User: The target is a PilZ domain-containing protein from Bdellovibrionales: MQISENVPPPKRYQTKEHAQIEVYGRMGKIYCRLTNLSTTGAFLEIINSKYMPKQGDLIHVSVILRQLNKTHTLDAEIIWCKGLGLGISFVRKEQLFEKLTARTSAPAQ
The starting minibinder is: SLREKLREIRGLLDALNASGGVFSYSLYNSFIELLKDEPKEVEIVKEFVEAGDYEEAMNKMKLHAFFAAVDLEDKIANQ

This is the structural model for those sequences.
Amino acid sequence: MQISENVPPPKRYQTKEHAQIEVYGRMGKIYCRLTNLSTTGAFLEIINSKYMPKQGDLIHVSVILRQLNKTHTLDAEIIWCKGLGLGISFVRKEQLFEKLTARTSAPAQ
Amino acid sequence: SLREKLREIRGLLDALNASGGVFSYSLYNSFIELLKDEPKEVEIVKEFVEAGDYEEAMNKMKLHAFFAAVDLEDKIANQ
Repeated sequence: MQISENVPPPKRYQTKEHAQIEVYGRMGKIYCRLTNLSTTGAFLEIINSKYMPKQGDLIHVSVILRQLNKTHTLDAEIIWCKGLGLGISFVRKEQLFEKLTARTSAPAQ
Repeated sequence: SLREKLREIRGLLDALNASGGVFSYSLYNSFIELLKDEPKEVEIVKEFVEAGDYEEAMNKMKLHAFFAAVDLEDKIANQ
């Protein structure tokens, strides 16, 4: 079962940074590990939560950079949920505002 | 301009992702040039490169270039 790494495998974005997420409109933080970061999204693995988020939820993400003693925040939409895994797509603040108002007031086109 | 800088950092991110996790000094030099206004982040990457931890250097380059792009996007959106 020993494997030589001659050609790099496809998944290179495995980070170990911690993240906290909050679902807009709900109470409580979900604690996650951030993995598979890309320019458009990420994979989150839930470590501790009292509830499960759903596909389509809008979330506020706090990424903790311990080496810099910094926290970065992002907004995202959950694209899929499977087990403890969440695929998320980042959204800009303008898009977030529009999506939040569309959820509360306007029907789908 | 902010948009030109953003385009360059996005190009760096595309190149970092396309490398398949394989370190190169070309990518490293581009990172240093494009993120020289982020001296702490550059220092962290330099330390991993000097220690020969090229996988972690690649991970940190992707991470810090990503957040630099986010910061530029926010600045552009506020203008």
What does the site look like?

Advisor: The target's strands present hydrophobic L37, V63, L65, L74 and F90 alongside E17, K70 and H72. Its loops contribute Y13, S38 and T39, and its helices L68 and K93. All structures and binding outcomes here are predictions, with no measurements behind them. Each round is compared with the parent sequence, the best binder so far.

User: The first round changes the binder's G to A at position 21 and E to L at position 41. G21, in a loop, has no lasting contact; E41, on helix 3, touches target L68 and forms a salt bridge with K70. Stronger binder, weaker binder, or no change?

Advisor: Weaker, as predicted, with no reliable placement on the target. Leucine cannot form that salt bridge, but either substitution could be responsible. Both are dropped.

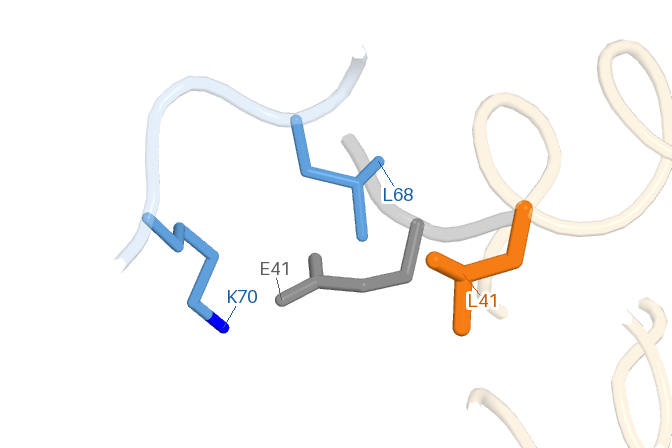
E to L at position 41 near target L68 and K70, with the old side chain gray, the new one orange and target residues blue. Throughout, dashed lines are the polar contacts of just the one model drawn; the discussion ignores those that don't recur across predictions.

User: Binder K40, on helix 3, rests against target L68. How would K to Y at position 40 change engagement?

Advisor: It greatly weakens predicted engagement, leaving no convincing bound arrangement. A rigid ring may fit poorly where a flexible chain lay.

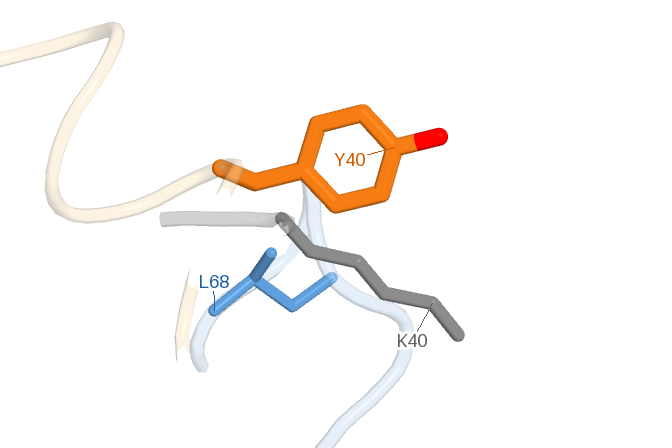
K to Y at position 40, with target L68.

User: Binder F67, on helix 4, lies against target V63, H72 and L74. Does F to N at position 67 hurt binding?

Advisor: Yes, predicted binding suffers badly, and the binder finds no dependable position. Small, polar asparagine probably cannot cover this largely hydrophobic patch.

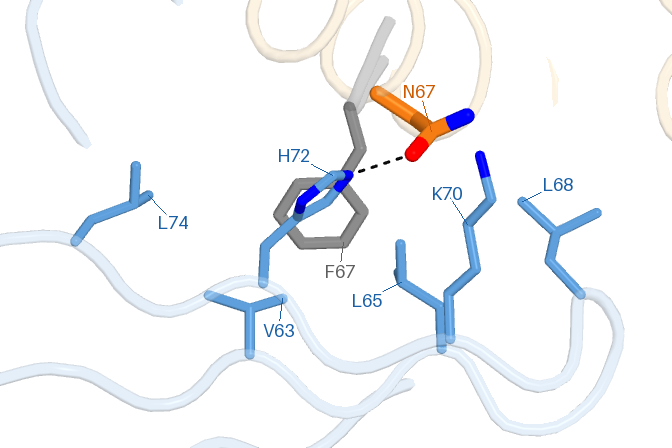
F to N at position 67, with target V63, H72 and L74.

User: On helix 4, F66 contacts target L37, T39, L74 and F90, while V70 grazes L74. Should I expect F to N at position 66 with V to T at position 70 to leave binding intact?

Advisor: Expect a change, much for the worse, with no trustworthy complex. Both add polarity against a hydrophobic surface, though their effects cannot be separated. The starting sequence remains the parent.

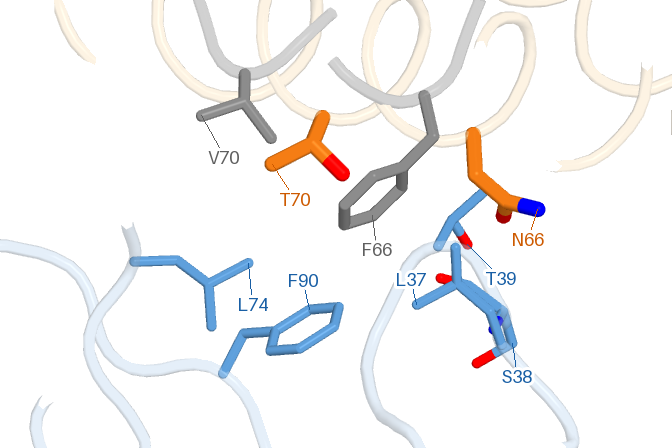
F to N at position 66 and V to T at position 70, with target L37, L74 and F90.

User: Binder L13, on helix 1, leans on target T39. Where does L to S at position 13 fall: stronger, weaker or unchanged?

Advisor: It is a stronger predicted binder and becomes the parent sequence. Serine only brushes T39, while the binder shifts and its F48 meets target T15. The repositioning may help, but the contacts offer no clear explanation.

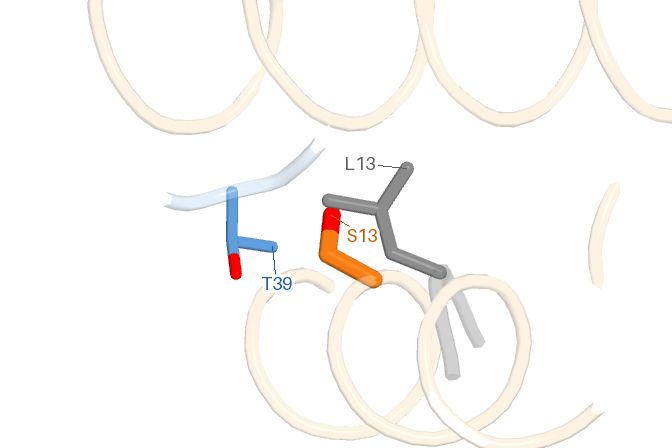
L to S at position 13, with target T39.

User: Binder K62, on helix 4, just reaches target L37. What does K to H at position 62 do to engagement?

Advisor: It greatly strengthens predicted engagement and is carried forward. Histidine nestles against target Y13, L37 and S38, and the binder shifts again. Binder E47 and F48 leave Y13, and F48 also leaves T15. Instead, binder S19 and the backbone at L16 and G21 hydrogen-bond with Y13. A flat ring likely fills this spot better than lysine, helping settle the new arrangement.

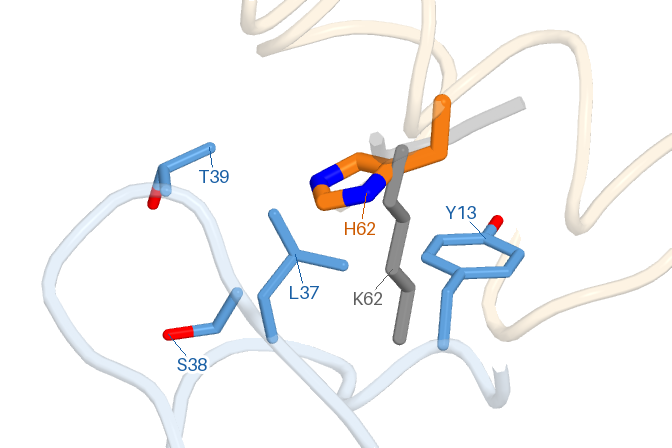
K to H at position 62, with target Y13, L37 and S38.

User: Binder E41 still touches target L68 and pairs with K70. Does E to L at position 41 hurt on its own?

Advisor: Yes, it hurts predicted binding and is discarded. Leucine keeps the L68 contact but loses the salt bridge. Binder L63 gains target E17, but binder I44 leaves L68, and the bridges from binder K60 to E17 and D74 to K93 disappear. The charge at position 41 probably helps align the wider interface.

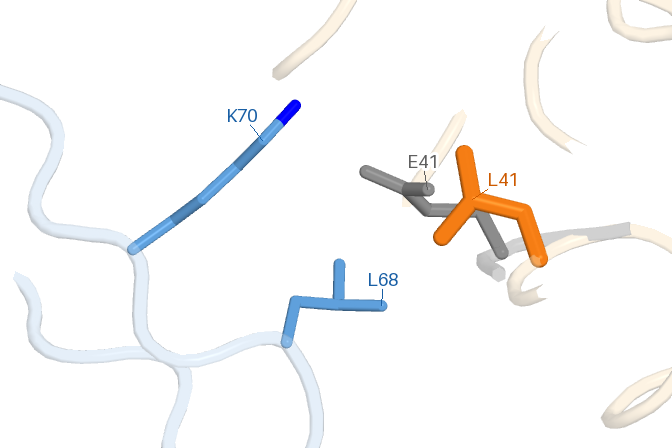
E to L at position 41, with target L68 and K70.

User: Would F to T at position 67, replacing the ring against target V63, H72 and L74, leave binding intact?

Advisor: No, predicted binding changes sharply for the worse. Threonine retains only H72, and new contacts from binder L63 to target E17 and L65 do not compensate. Like asparagine, it seems too small and polar.

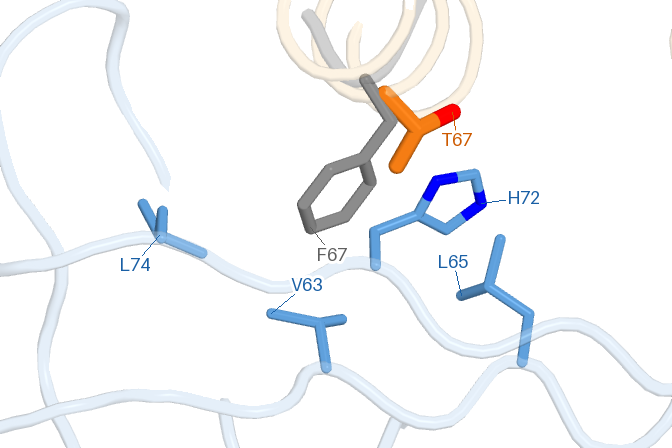
F to T at position 67, with target V63, H72 and L74.

User: Next come S to L at position 13 and H to F at position 62. S13 skims target T39; H62 contacts Y13, L37 and S38. Stronger, weaker or no change?

Advisor: Stronger by prediction, and both enter the parent sequence. The restored leucine still only skims T39. Phenylalanine keeps histidine's partners and adds T39, while binder L63 reaches target E17. A larger, more hydrophobic ring plausibly helps, but neither substitution can take sole credit.

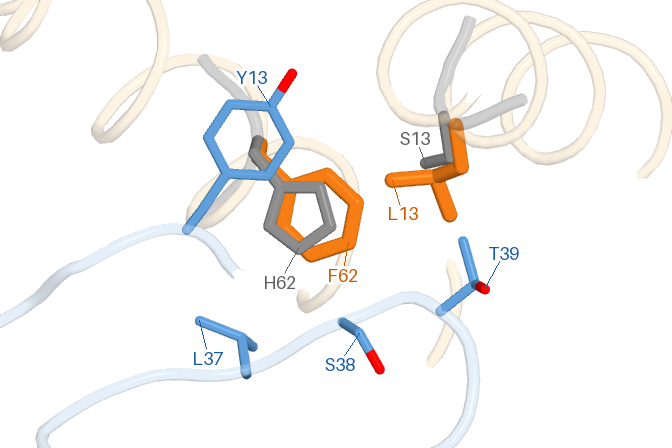
S to L at position 13 and H to F at position 62, with target Y13, L37, S38 and T39.

User: With F62 against target Y13, L37, S38 and T39, how would F to Y at position 62 affect engagement?

Advisor: It weakens predicted engagement, so phenylalanine stays. Tyrosine hydrogen-bonds to the T39 backbone, and binder F66 gains T39. However, binder S19 loses its hydrogen bond to Y13, and binder L63 leaves L37. Accommodating the hydroxyl may disturb the surrounding fit.

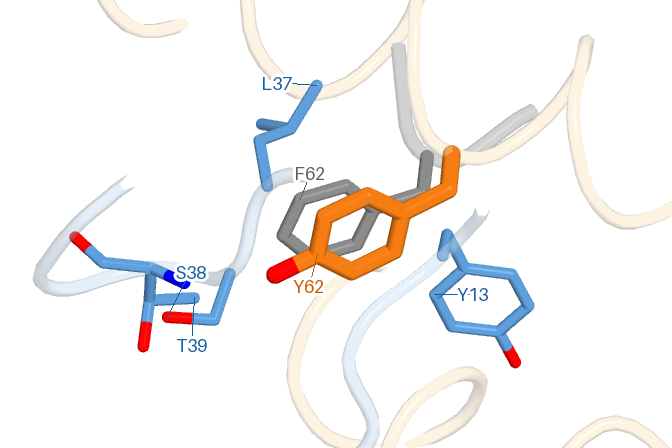
F to Y at position 62, with target Y13, L37, S38 and T39.

User: Binder D74, on helix 4, forms a salt bridge with target K93. Does D to E at position 74 hurt?

Advisor: No, predicted binding is essentially unchanged, and the parent sequence stands. Glutamate loses the bridge and lightly touches target T73, suggesting that this pairing contributes little.

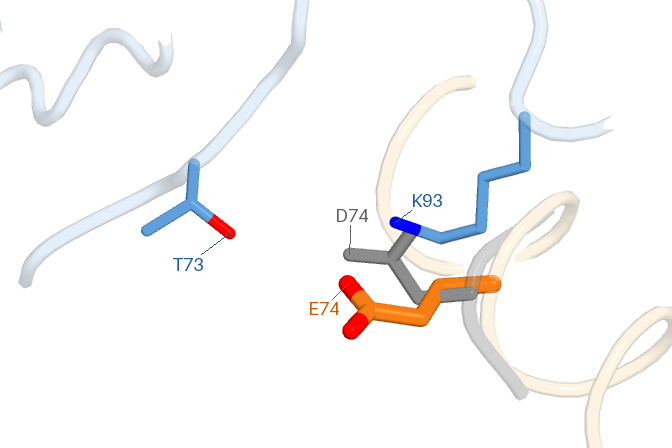
D to E at position 74, with target T73 and K93.

User: Binder I32, on helix 2, has no persistent target contact. Should I to K at position 32 leave binding intact?

Advisor: Predicted binding stays intact, with no gain to carry forward. Lysine also makes no lasting contact, which likely explains the tolerance, although binder V70 slips off target L74.

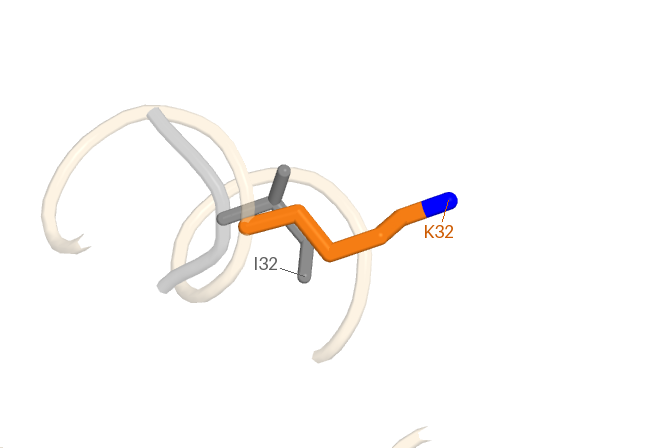
I to K at position 32, with no target residue close enough to draw.

User: Binder F66 now contacts target L37, L74 and F90. Is F to L at position 66 stronger, weaker or unchanged?

Advisor: There is no real predicted change, so F66 stays. Leucine holds L37 and F90, while binder F67 trades target L74 for L65. Given the earlier asparagine pair, hydrophobic character may matter more here than a ring.

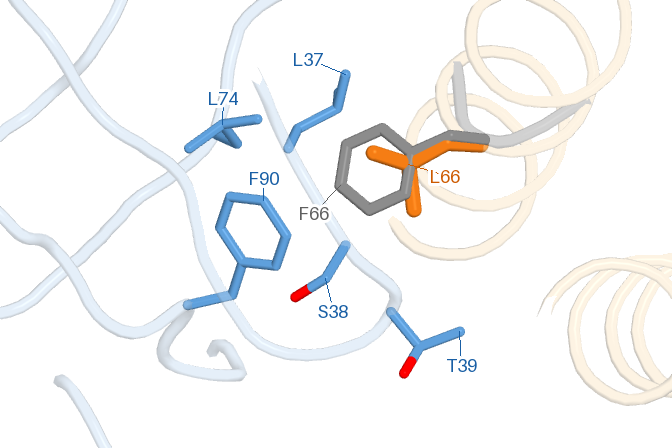
F to L at position 66, with target L37, L74 and F90.

User: Binder H64, on helix 4, grazes target L65 and L68. How would H to Y at position 64 change engagement?

Advisor: Predicted engagement is about the same, and H64 is kept. Tyrosine sits more fully against L68, perhaps adding little because helix 3 already covers it.

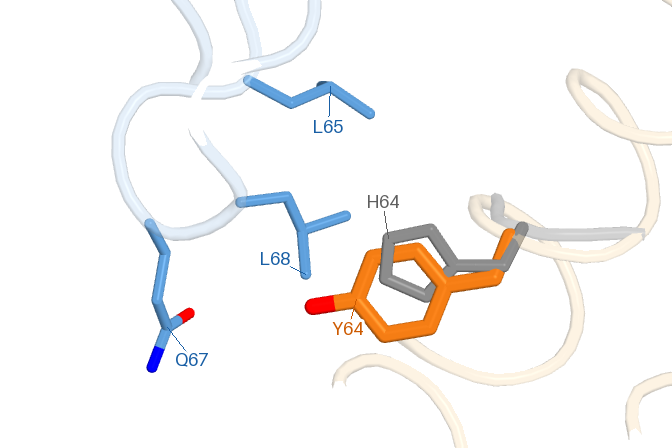
H to Y at position 64, with target L65 and L68.

User: Does K to R at position 40, where lysine rests on target L68, hurt binding?

Advisor: No, predicted binding holds about level, and K40 stays. Arginine contacts L68 and hydrogen-bonds to its backbone, but its positive charge lies near target K70, possibly offsetting the benefit. Unlike tyrosine, it remains long and flexible.

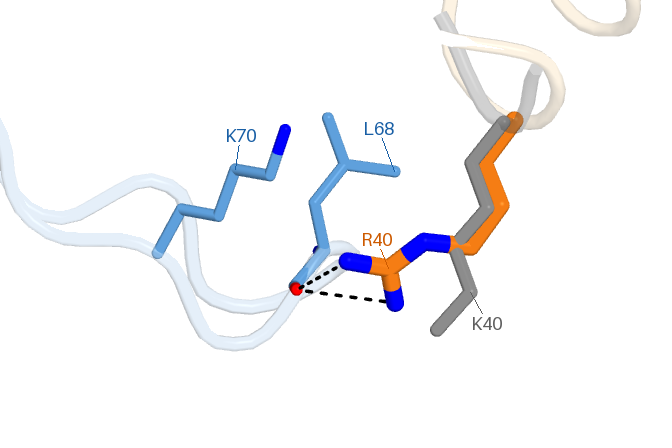
K to R at position 40, with target L68 and K70.

User: Would H to F at position 64, replacing those light contacts with target L65 and L68, alter binding?

Advisor: Expect it to remain intact, with the same parent sequence. Phenylalanine settles against L68 while binder K40 loses it, so one contact may simply replace another.

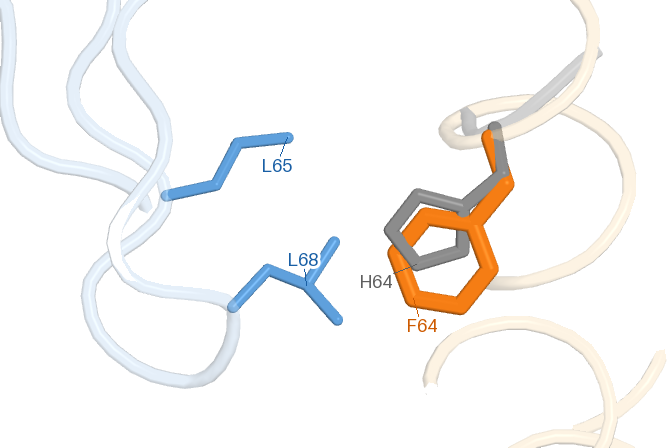
H to F at position 64, with target L65 and L68.

User: Sort F to Q at position 67, where the ring covers target V63, H72 and L74: stronger, weaker or unchanged?

Advisor: It is a weaker predicted binder and is dropped. Glutamine touches and hydrogen-bonds to H72 but gives up V63 and L74, and binder V70 also leaves L74. A hydrogen bond apparently cannot replace the hydrophobic coverage.

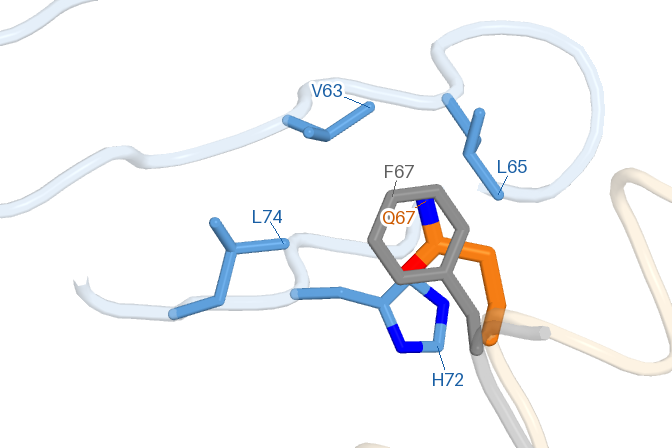
F to Q at position 67, with target V63, H72 and L74.

User: Binder D71, on helix 4, hydrogen-bonds to target H72. What does D to Q at position 71 do to engagement?

Advisor: It leaves predicted engagement about the same and is not adopted. Glutamine only brushes H72, and binder V70 loses target L74, so the hydrogen bond seems dispensable.

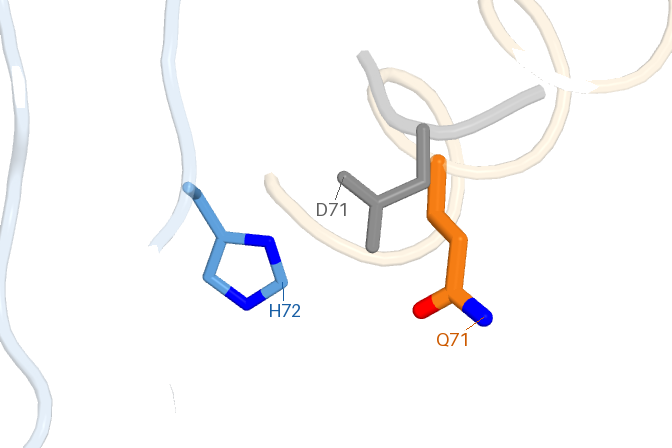
D to Q at position 71, with target H72.

User: Which design comes out best, and what does this target want?

Advisor: The best is the parent sequence from round nine: SLREKLREIRGLLDALNASGGVFSYSLYNSFIELLKDEPKEVEIVKEFVEAGDYEEAMNKMFLHAFFAAVDLEDKIANQ

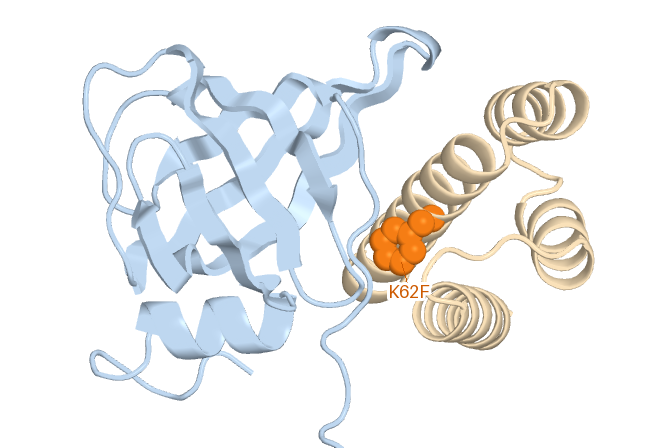
The final complex, with the target pale blue, the binder pale orange and the side chain that differs from the start as orange spheres.

Its predicted binding is far better than the start's, with a confidently modelled interface, yet the only net substitution is K to F at position 62.

The predictions favor a hydrophobic face on binder helix 4. Position 62 prefers phenylalanine against target Y13, L37, S38 and T39, with binder L16, S19 and G21 hydrogen-bonding to Y13. Position 66 accepts phenylalanine or leucine against L37 and F90, and position 67 favors phenylalanine over V63, H72 and L74. On helix 3, they favor glutamate at 41 opposite target K70, and lysine or arginine at 40 beside L68. Binder positions 32, 64, 71 and 74 tolerate the substitutions tried, without gain.

They disfavor polar replacements at 67, added polarity at 66 and 70 together, losing the charge at 41, and tyrosine at 62 or, at least in the starting design, at 40. A new hydrogen bond is not expected to help when it costs the hydrophobic fit around it.